Side-chain edits in a minibinder against an NYN domain-containing protein

A methionine, flanked in its helix by an alanine and an aspartate, marked the site studied on this NYN domain-containing protein. The binder was a three-helix protein of 66 residues. All structures and binding outcomes were computed rather than measured, and the predictions may be mistaken.

The target sequence was: MQSKEQRIGVLVDVQNLYYSARGLYKRRVNFKEVLREAVKGRKLIRAIAYVIKSDIIKEKSFFDALGKIGYEVKSKDLQIFIGGTKKGDWDIGIAMDAIELANKLDTIVIASGDGDFIQLVQHLRMAFGCRVESMSFGKSTSGKLIEEVDEFTDLDKNKKFLIKEQPRREPPKKEQPKREPPKKEPAKK

The starting binder was: MKVDIDNYKEAKKFLEYLVKQFESSKDEGVKEEILKQLKYIVEYSKNPQARILAFIMLQILIKRRR

Here is the predicted structure of the unmutated complex.
Amino acid sequence: MQSKEQRIGVLVDVQNLYYSARGLYKRRVNFKEVLREAVKGRKLIRAIAYVIKSDIIKEKSFFDALGKIGYEVKSKDLQIFIGGTKKGDWDIGIAMDAIELANKLDTIVIASGDGDFIQLVQHLRMAFGCRVESMSFGKSTSGKLIEEVDEFTDLDKNKKFLIKEQPRREPPKKEQPKREPPKKEPAKK
Amino acid sequence: MKVDIDNYKEAKKFLEYLVKQFESSKDEGVKEEILKQLKYIVEYSKNPQARILAFIMLQILIKRRR
């Protein structure tokens, strides 16, 4: 089943990869190369990119670019809790989609280094008989996740997974000091 | 409200609701009750997909508490 006839699903945790690449390299992720490497000439059934809209990642052009690459984009707004705390992640949503797709796939590729996926990986492999691969920056990836997957692609090992320019902060109104930030400061965490 | 935990669509909708309530609550008693509901679904649902989903959600939420 390692043939080009494998039916694969690719689930990409955009925030996980985005902030890892920024933190490690001050670069943007090349999500086109991530998808190409995940597919490896196999039968792509679904490719889903999971995005949290925020002050930094809310441009329509970014979502359009992901769609143009071939991703189905799922997005949600950052949640604001009582007291102003802001949270958002896709871990549970990714897990739900993976479980619902598992019977239609031979291989699931999870592009995230988050250790919260360890239990999902174990269940996909044992209960559904799926091959599970992961892709992420090894320097920011849970060692236990790497041990649990059938294959790990370390995005640190090839610069093709990075775009040379850093994304600019949006909106670019913050150029000269003395300006107060926009209201609703999500960065207060 | 009555939830058929043996029906995957109903169980999934209920599990999504429980996770939202857990993440938005500051009350540890509410959080503990939600974890008990997840454990109940893990133990008693006749639907294997619902049990697996509930188990994975339970593990994620437990890690986030501590």

Each design was made from the best so far, the incumbent, and compared with it. Edited residues always belong to the binder. The starting binder, the first incumbent, could not be placed reliably on the target.

The first design changed Phe55 to Tyr and Arg64 to Lys, both in helix 3, and was predicted to bind about as well. The edits preserved an aromatic ring and a positive charge, and the binding position remained uncertain.

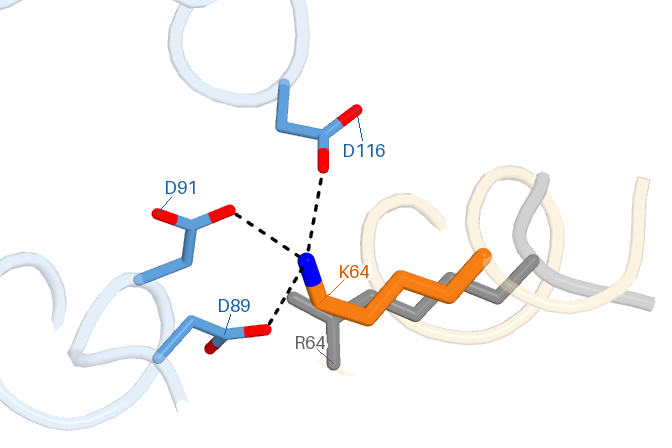
Arg64 to Lys with target Asp89, Asp91 and Asp116, the old side chain gray, the new one orange and target residues blue. In every panel, a dashed line is a polar contact in that particular model; the text goes by what most predictions agree on, which may be fewer bonds.

With Gln49 to Tyr and Ile60 to Val in helix 3, the modelled interaction was disfavoured. An amide became a bulky ring and a hydrophobic side chain was shortened, but no dependable contacts showed which mattered.

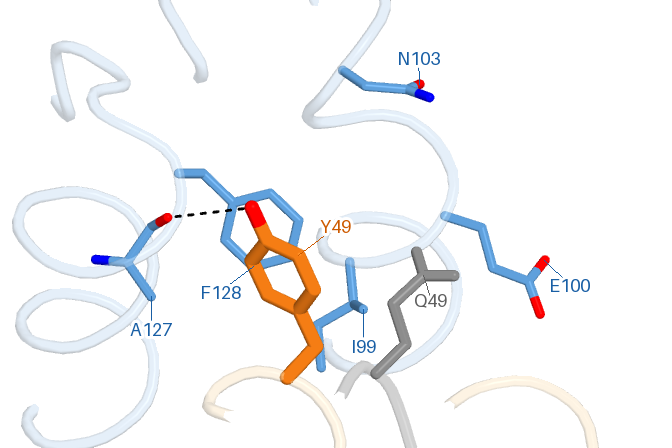
Gln49 to Tyr with target Ile99, Asn103 and Phe128.

Ile52 to Lys with Arg64 to Trp was a probable impairment in the model. Helix 3 gained a charge at a hydrophobic position and lost one near its end, and the binder still lacked a definite placement.

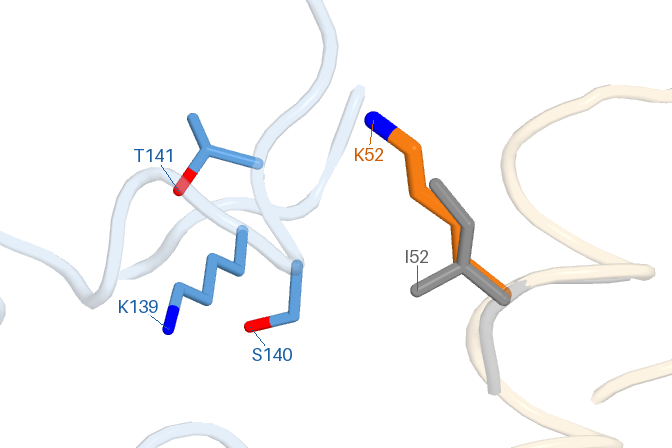
Ile52 to Lys with target Lys139, Ser140 and Thr141, the old binder overlaid on the new pose.

According to the prediction, a design combining Ser24 to Tyr, Lys26 to Glu and Phe55 to Tyr bound no differently from the incumbent. Neither the ring added to helix 1 nor the charge reversal in the following loop settled the pose.

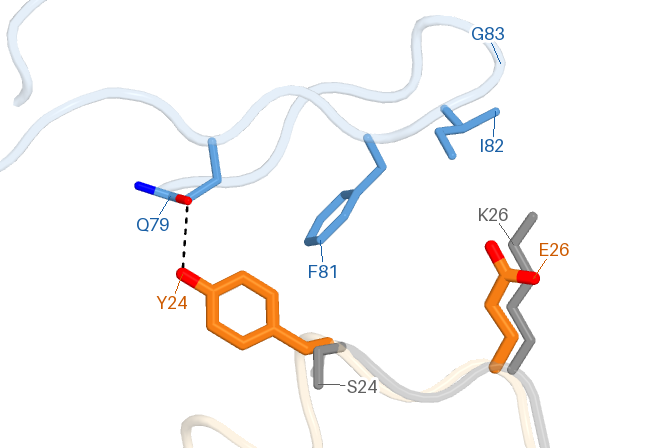
Ser24 to Tyr and Lys26 to Glu with target Gln79, Phe81 and Ile82.

The Tyr8 to Asn variant was expected to bind worse. As the sole edit, it suggested that this helix 1 position benefited from a large or aromatic side chain, although no contact could be assigned.

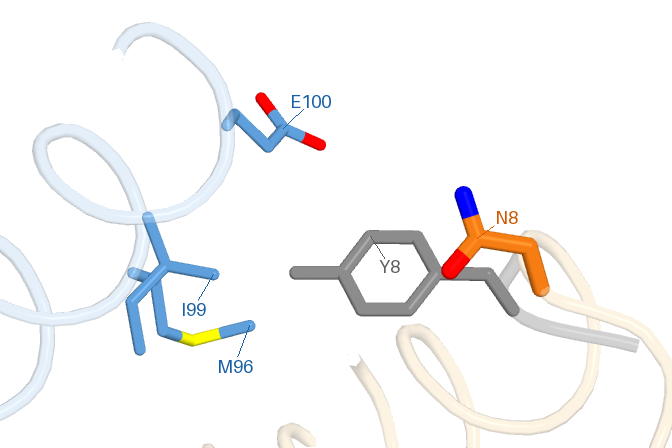
Tyr8 to Asn with target Met96, Ile99 and Glu100.

Under Glu16 to Tyr, Val19 to Lys and Ser24 to Ala, the computed interaction was disfavoured. Helix 1 lost an acid and gained a base, but the uncertain geometry offered no explanation.

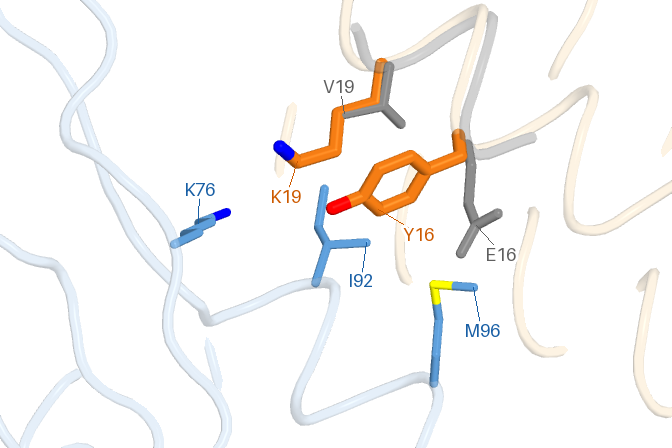
Glu16 to Tyr and Val19 to Lys with target Lys76, Ile92 and Met96.

Glu23 to Leu, Ile52 to Ser and Ile56 to Glu together gave a predicted impairment. The latter two removed hydrophobic surface from helix 3, a plausible cost that could not be checked against a trustworthy pose.

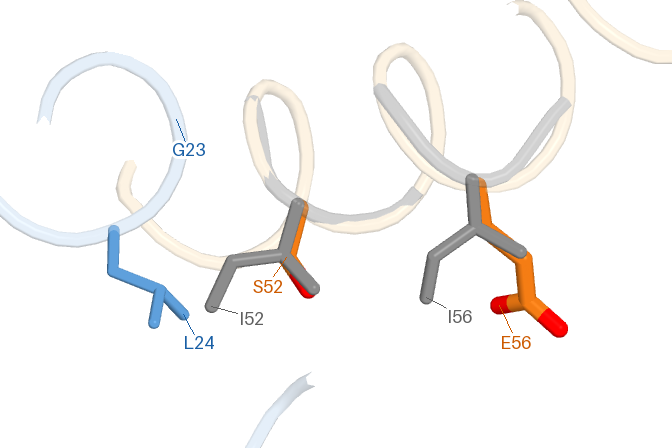
Ile52 to Ser and Ile56 to Glu with target Gly23 and Leu24, the old binder overlaid on the new pose.

For Glu16 to Gly with Glu23 to His, the prediction was weaker binding than the incumbent's. Both removed acids from helix 1, and glycine tends to destabilise helices, but the contacts remained unresolved.

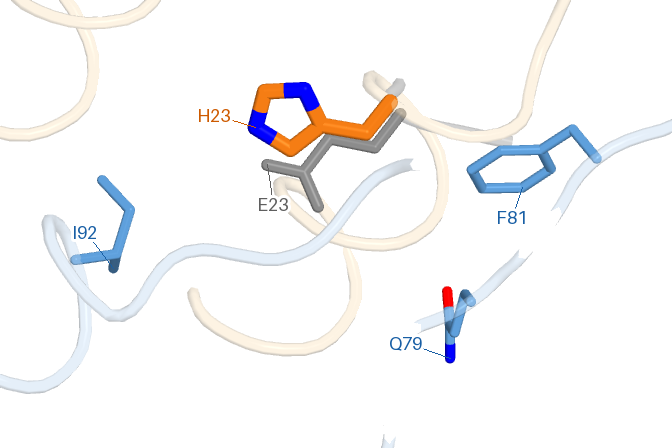
Glu23 to His with target Gln79, Phe81 and Ile92.

Ile56 to Glu, tried alone, was predicted to bind worse. Even without a settled pose, this implied that a carboxylate was a poor substitute for a hydrophobic side chain here.

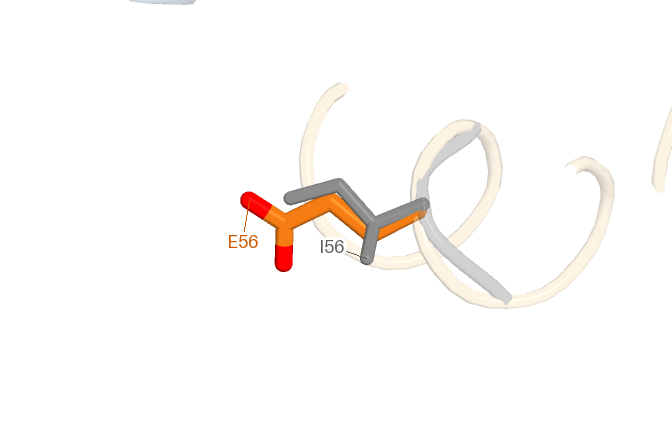
Ile56 to Glu, the old binder overlaid on the new pose, with no target residue near enough to draw.

With Val19 to Ala, Gln49 to Glu and Ile60 to Val, the modelled interaction was disfavoured. Two hydrophobic side chains shrank and an acid was added, with no reliable contacts to distinguish their effects. The starting binder remained the incumbent.

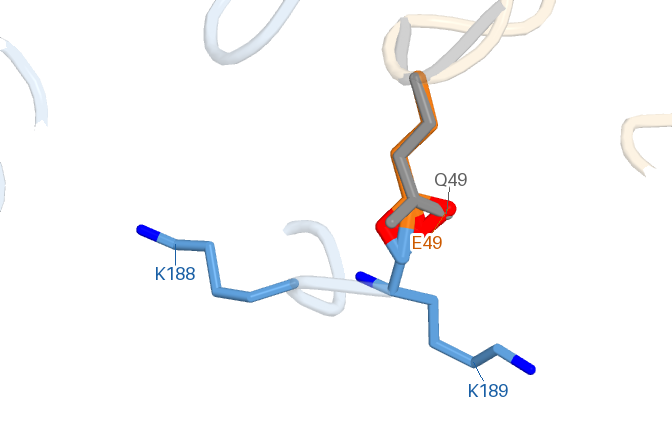
Gln49 to Glu with target Lys188 and Lys189, the old binder overlaid on the new pose.

Lys12 to Arg with Arg64 to Lys was a probable improvement in the model, and became the incumbent. The binder now took a defined position. Arg12, in helix 1, lay against target Met96 and Glu100 and formed salt bridges with Asp97 and Glu100, while Lys64 paired with target Asp89. Arginine's broad guanidinium group is well suited to spanning neighbouring carboxylates. Since Lys64 had earlier appeared in a neutral design, Arg12 was the likelier contributor, though it was never tested alone.

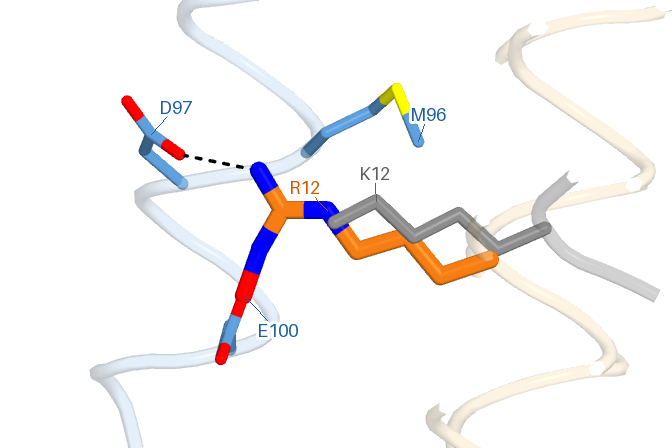
Lys12 to Arg with target Met96, Asp97 and Glu100.

According to the prediction, the Val19 to Asn variant bound far better than the incumbent, which it replaced. Both side chains touched target Ile92, and the new contact arose elsewhere, between binder Lys26 and target Phe81. Asparagine may have let the end of helix 1 and its loop settle differently, but the contacts did not account for so large a gain.

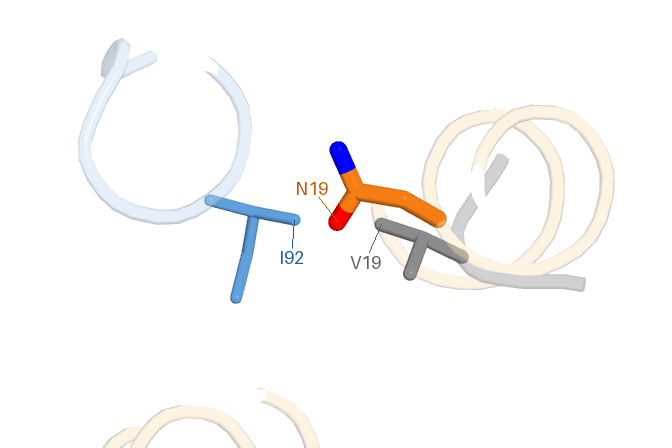
Val19 to Asn with target Ile92.

The design combining Tyr8 to Phe, Ile52 to Val and Gln59 to Ala was expected to bind better, and all three edits were kept. Tyr8 had hydrogen-bonded to target Glu100, whereas Phe8 rested against Ile99 and Glu100, consistent with the ring mattering more than its hydroxyl. Val52 retained the contact with target His123 but lost that with Phe128, and Ala59 only grazed target Gln119, against which the glutamine had lain. Smaller side chains may have eased the fit of helix 3, but no single edit could be credited.

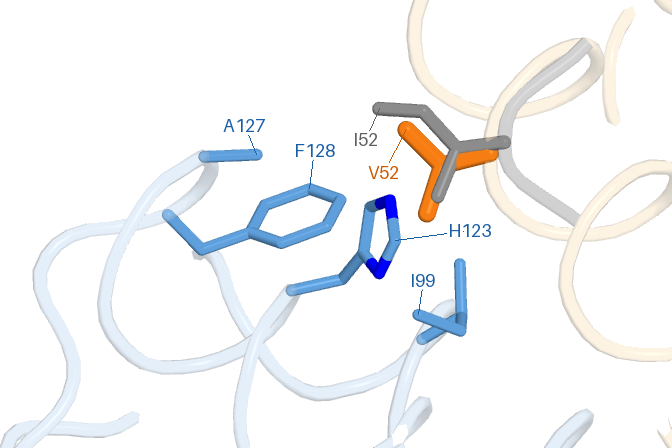
Ile52 to Val with target Ile99, His123 and Phe128.

Under Lys26 to Asp and Ile56 to Val, the computed interaction was favoured, giving a new incumbent. Asp26 touched target Phe81 as the lysine had. Position 56 kept target Leu120 and His123 but exchanged Gln119 for Ile99, which binder Val52 now also reached. The shorter side chain probably seated helix 3 better on this hydrophobic patch, a setting that would also explain the earlier cost of glutamate. The charge reversal in the loop may have contributed too.

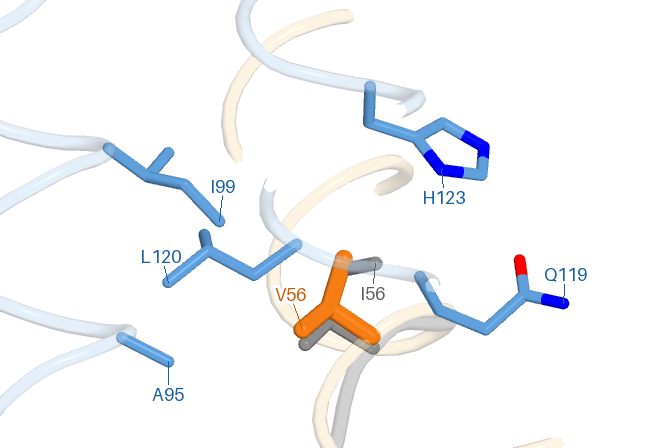
Ile56 to Val with target Ile99, Gln119, Leu120 and His123.

Glu16 to Gln with Val56 to Ile was a large predicted impairment and was discarded. Gln16 still touched target Met96, and Ile56 met the same residues as the valine. Elsewhere, binder Phe8 lost Ile99 and Lys9 lost its salt bridge to Glu100, although Arg12 gained close contact with Glu100 and moved away from the like charge of target Lys74. Helix 1 had apparently shifted, whether through the missing acid, the added bulk or both.

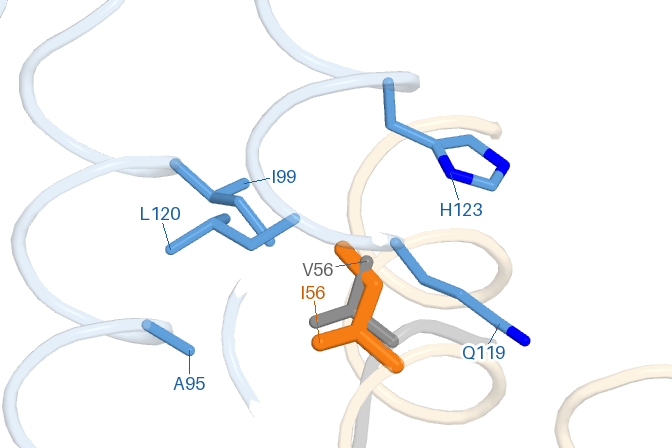
Val56 to Ile with target Ile99, Leu120 and His123.

For Leu38 to Thr with Phe55 to Tyr, predicted binding was about the same, so the incumbent stood. Position 38, in helix 2, made no lasting target contact with either side chain. Tyr55 lay against target His123 as the phenylalanine had, suggesting that the hydroxyl added little.

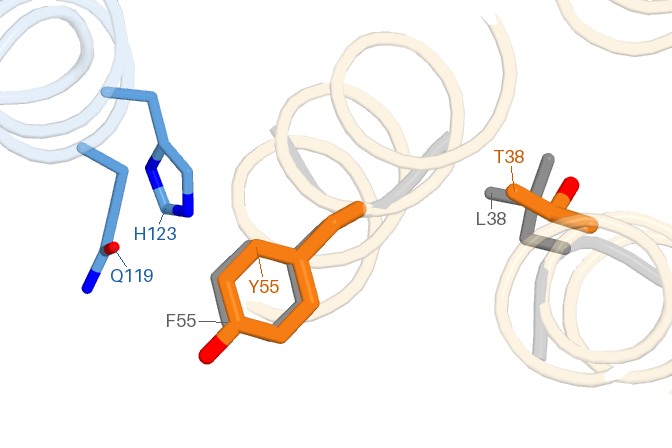
Leu38 to Thr and Phe55 to Tyr with target Gln119 and His123.

The Met57 to Ile variant was predicted to bind worse and was not kept. This helix 3 position retained target Ile92 and added Met96, but binder Val52 lost Ile99. Branched isoleucine is less adaptable than methionine and may have displaced the helix, so an extra local contact was no guarantee of improvement.

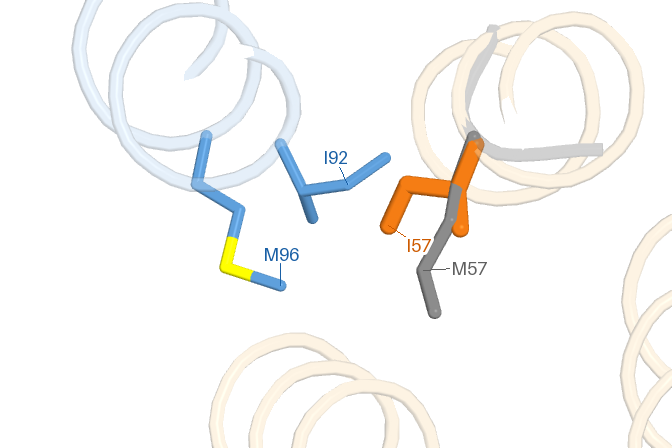
Met57 to Ile with target Ile92 and Met96.

The best design was therefore the one completed by Lys26 to Asp and Ile56 to Val, which also carried Phe8, Arg12, Asn19, Val52, Ala59 and Lys64. It was predicted to bind far better than the start, with a confidently modelled interface.

Its sequence was: MKVDIDNFKEARKFLEYLNKQFESSDDEGVKEEILKQLKYIVEYSKNPQARVLAFVMLAILIKKRR

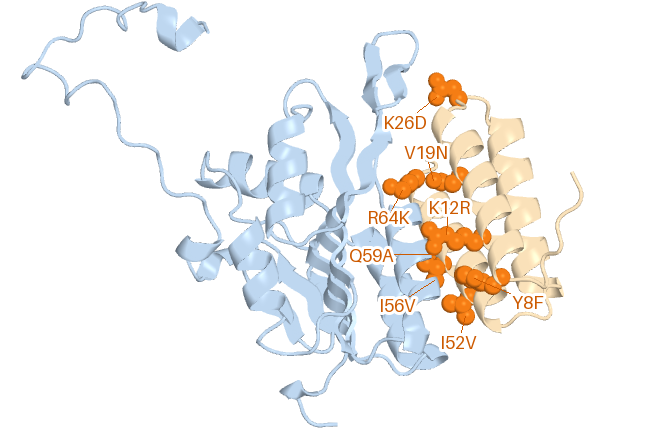
The final complex, with the target pale blue, the binder pale orange and side chains that differ from the start as orange spheres.

The predictions favoured a hydrophobic centre bordered by positive charges. In the final model, binder Val52, Leu53 and Val56 covered target Ile99 and, between them, Met96, Leu120, His123 and Phe128, while Met57, Ile60 and Leu61 gathered around target Ile92. At one border, binder Arg12 engaged Asp97 and Glu100, with Lys9 also pairing with Glu100. At the other, Lys63 and Lys64 met the acidic cluster of Asp89, Asp91 and Asp116. Several of these binder positions were never varied, so their support was structural only.

The preferred side chains were an aromatic ring at binder position 8, asparagine at 19 and flexible methionine at 57, with compact valines at 52 and 56 favoured alongside other edits, and either Phe or Tyr tolerated at 55. The clearest edits to avoid were Tyr8 to Asn, Ile56 to Glu and Met57 to Ile. Every design that replaced Glu16 also fared worse in the predictions, although that change was never isolated.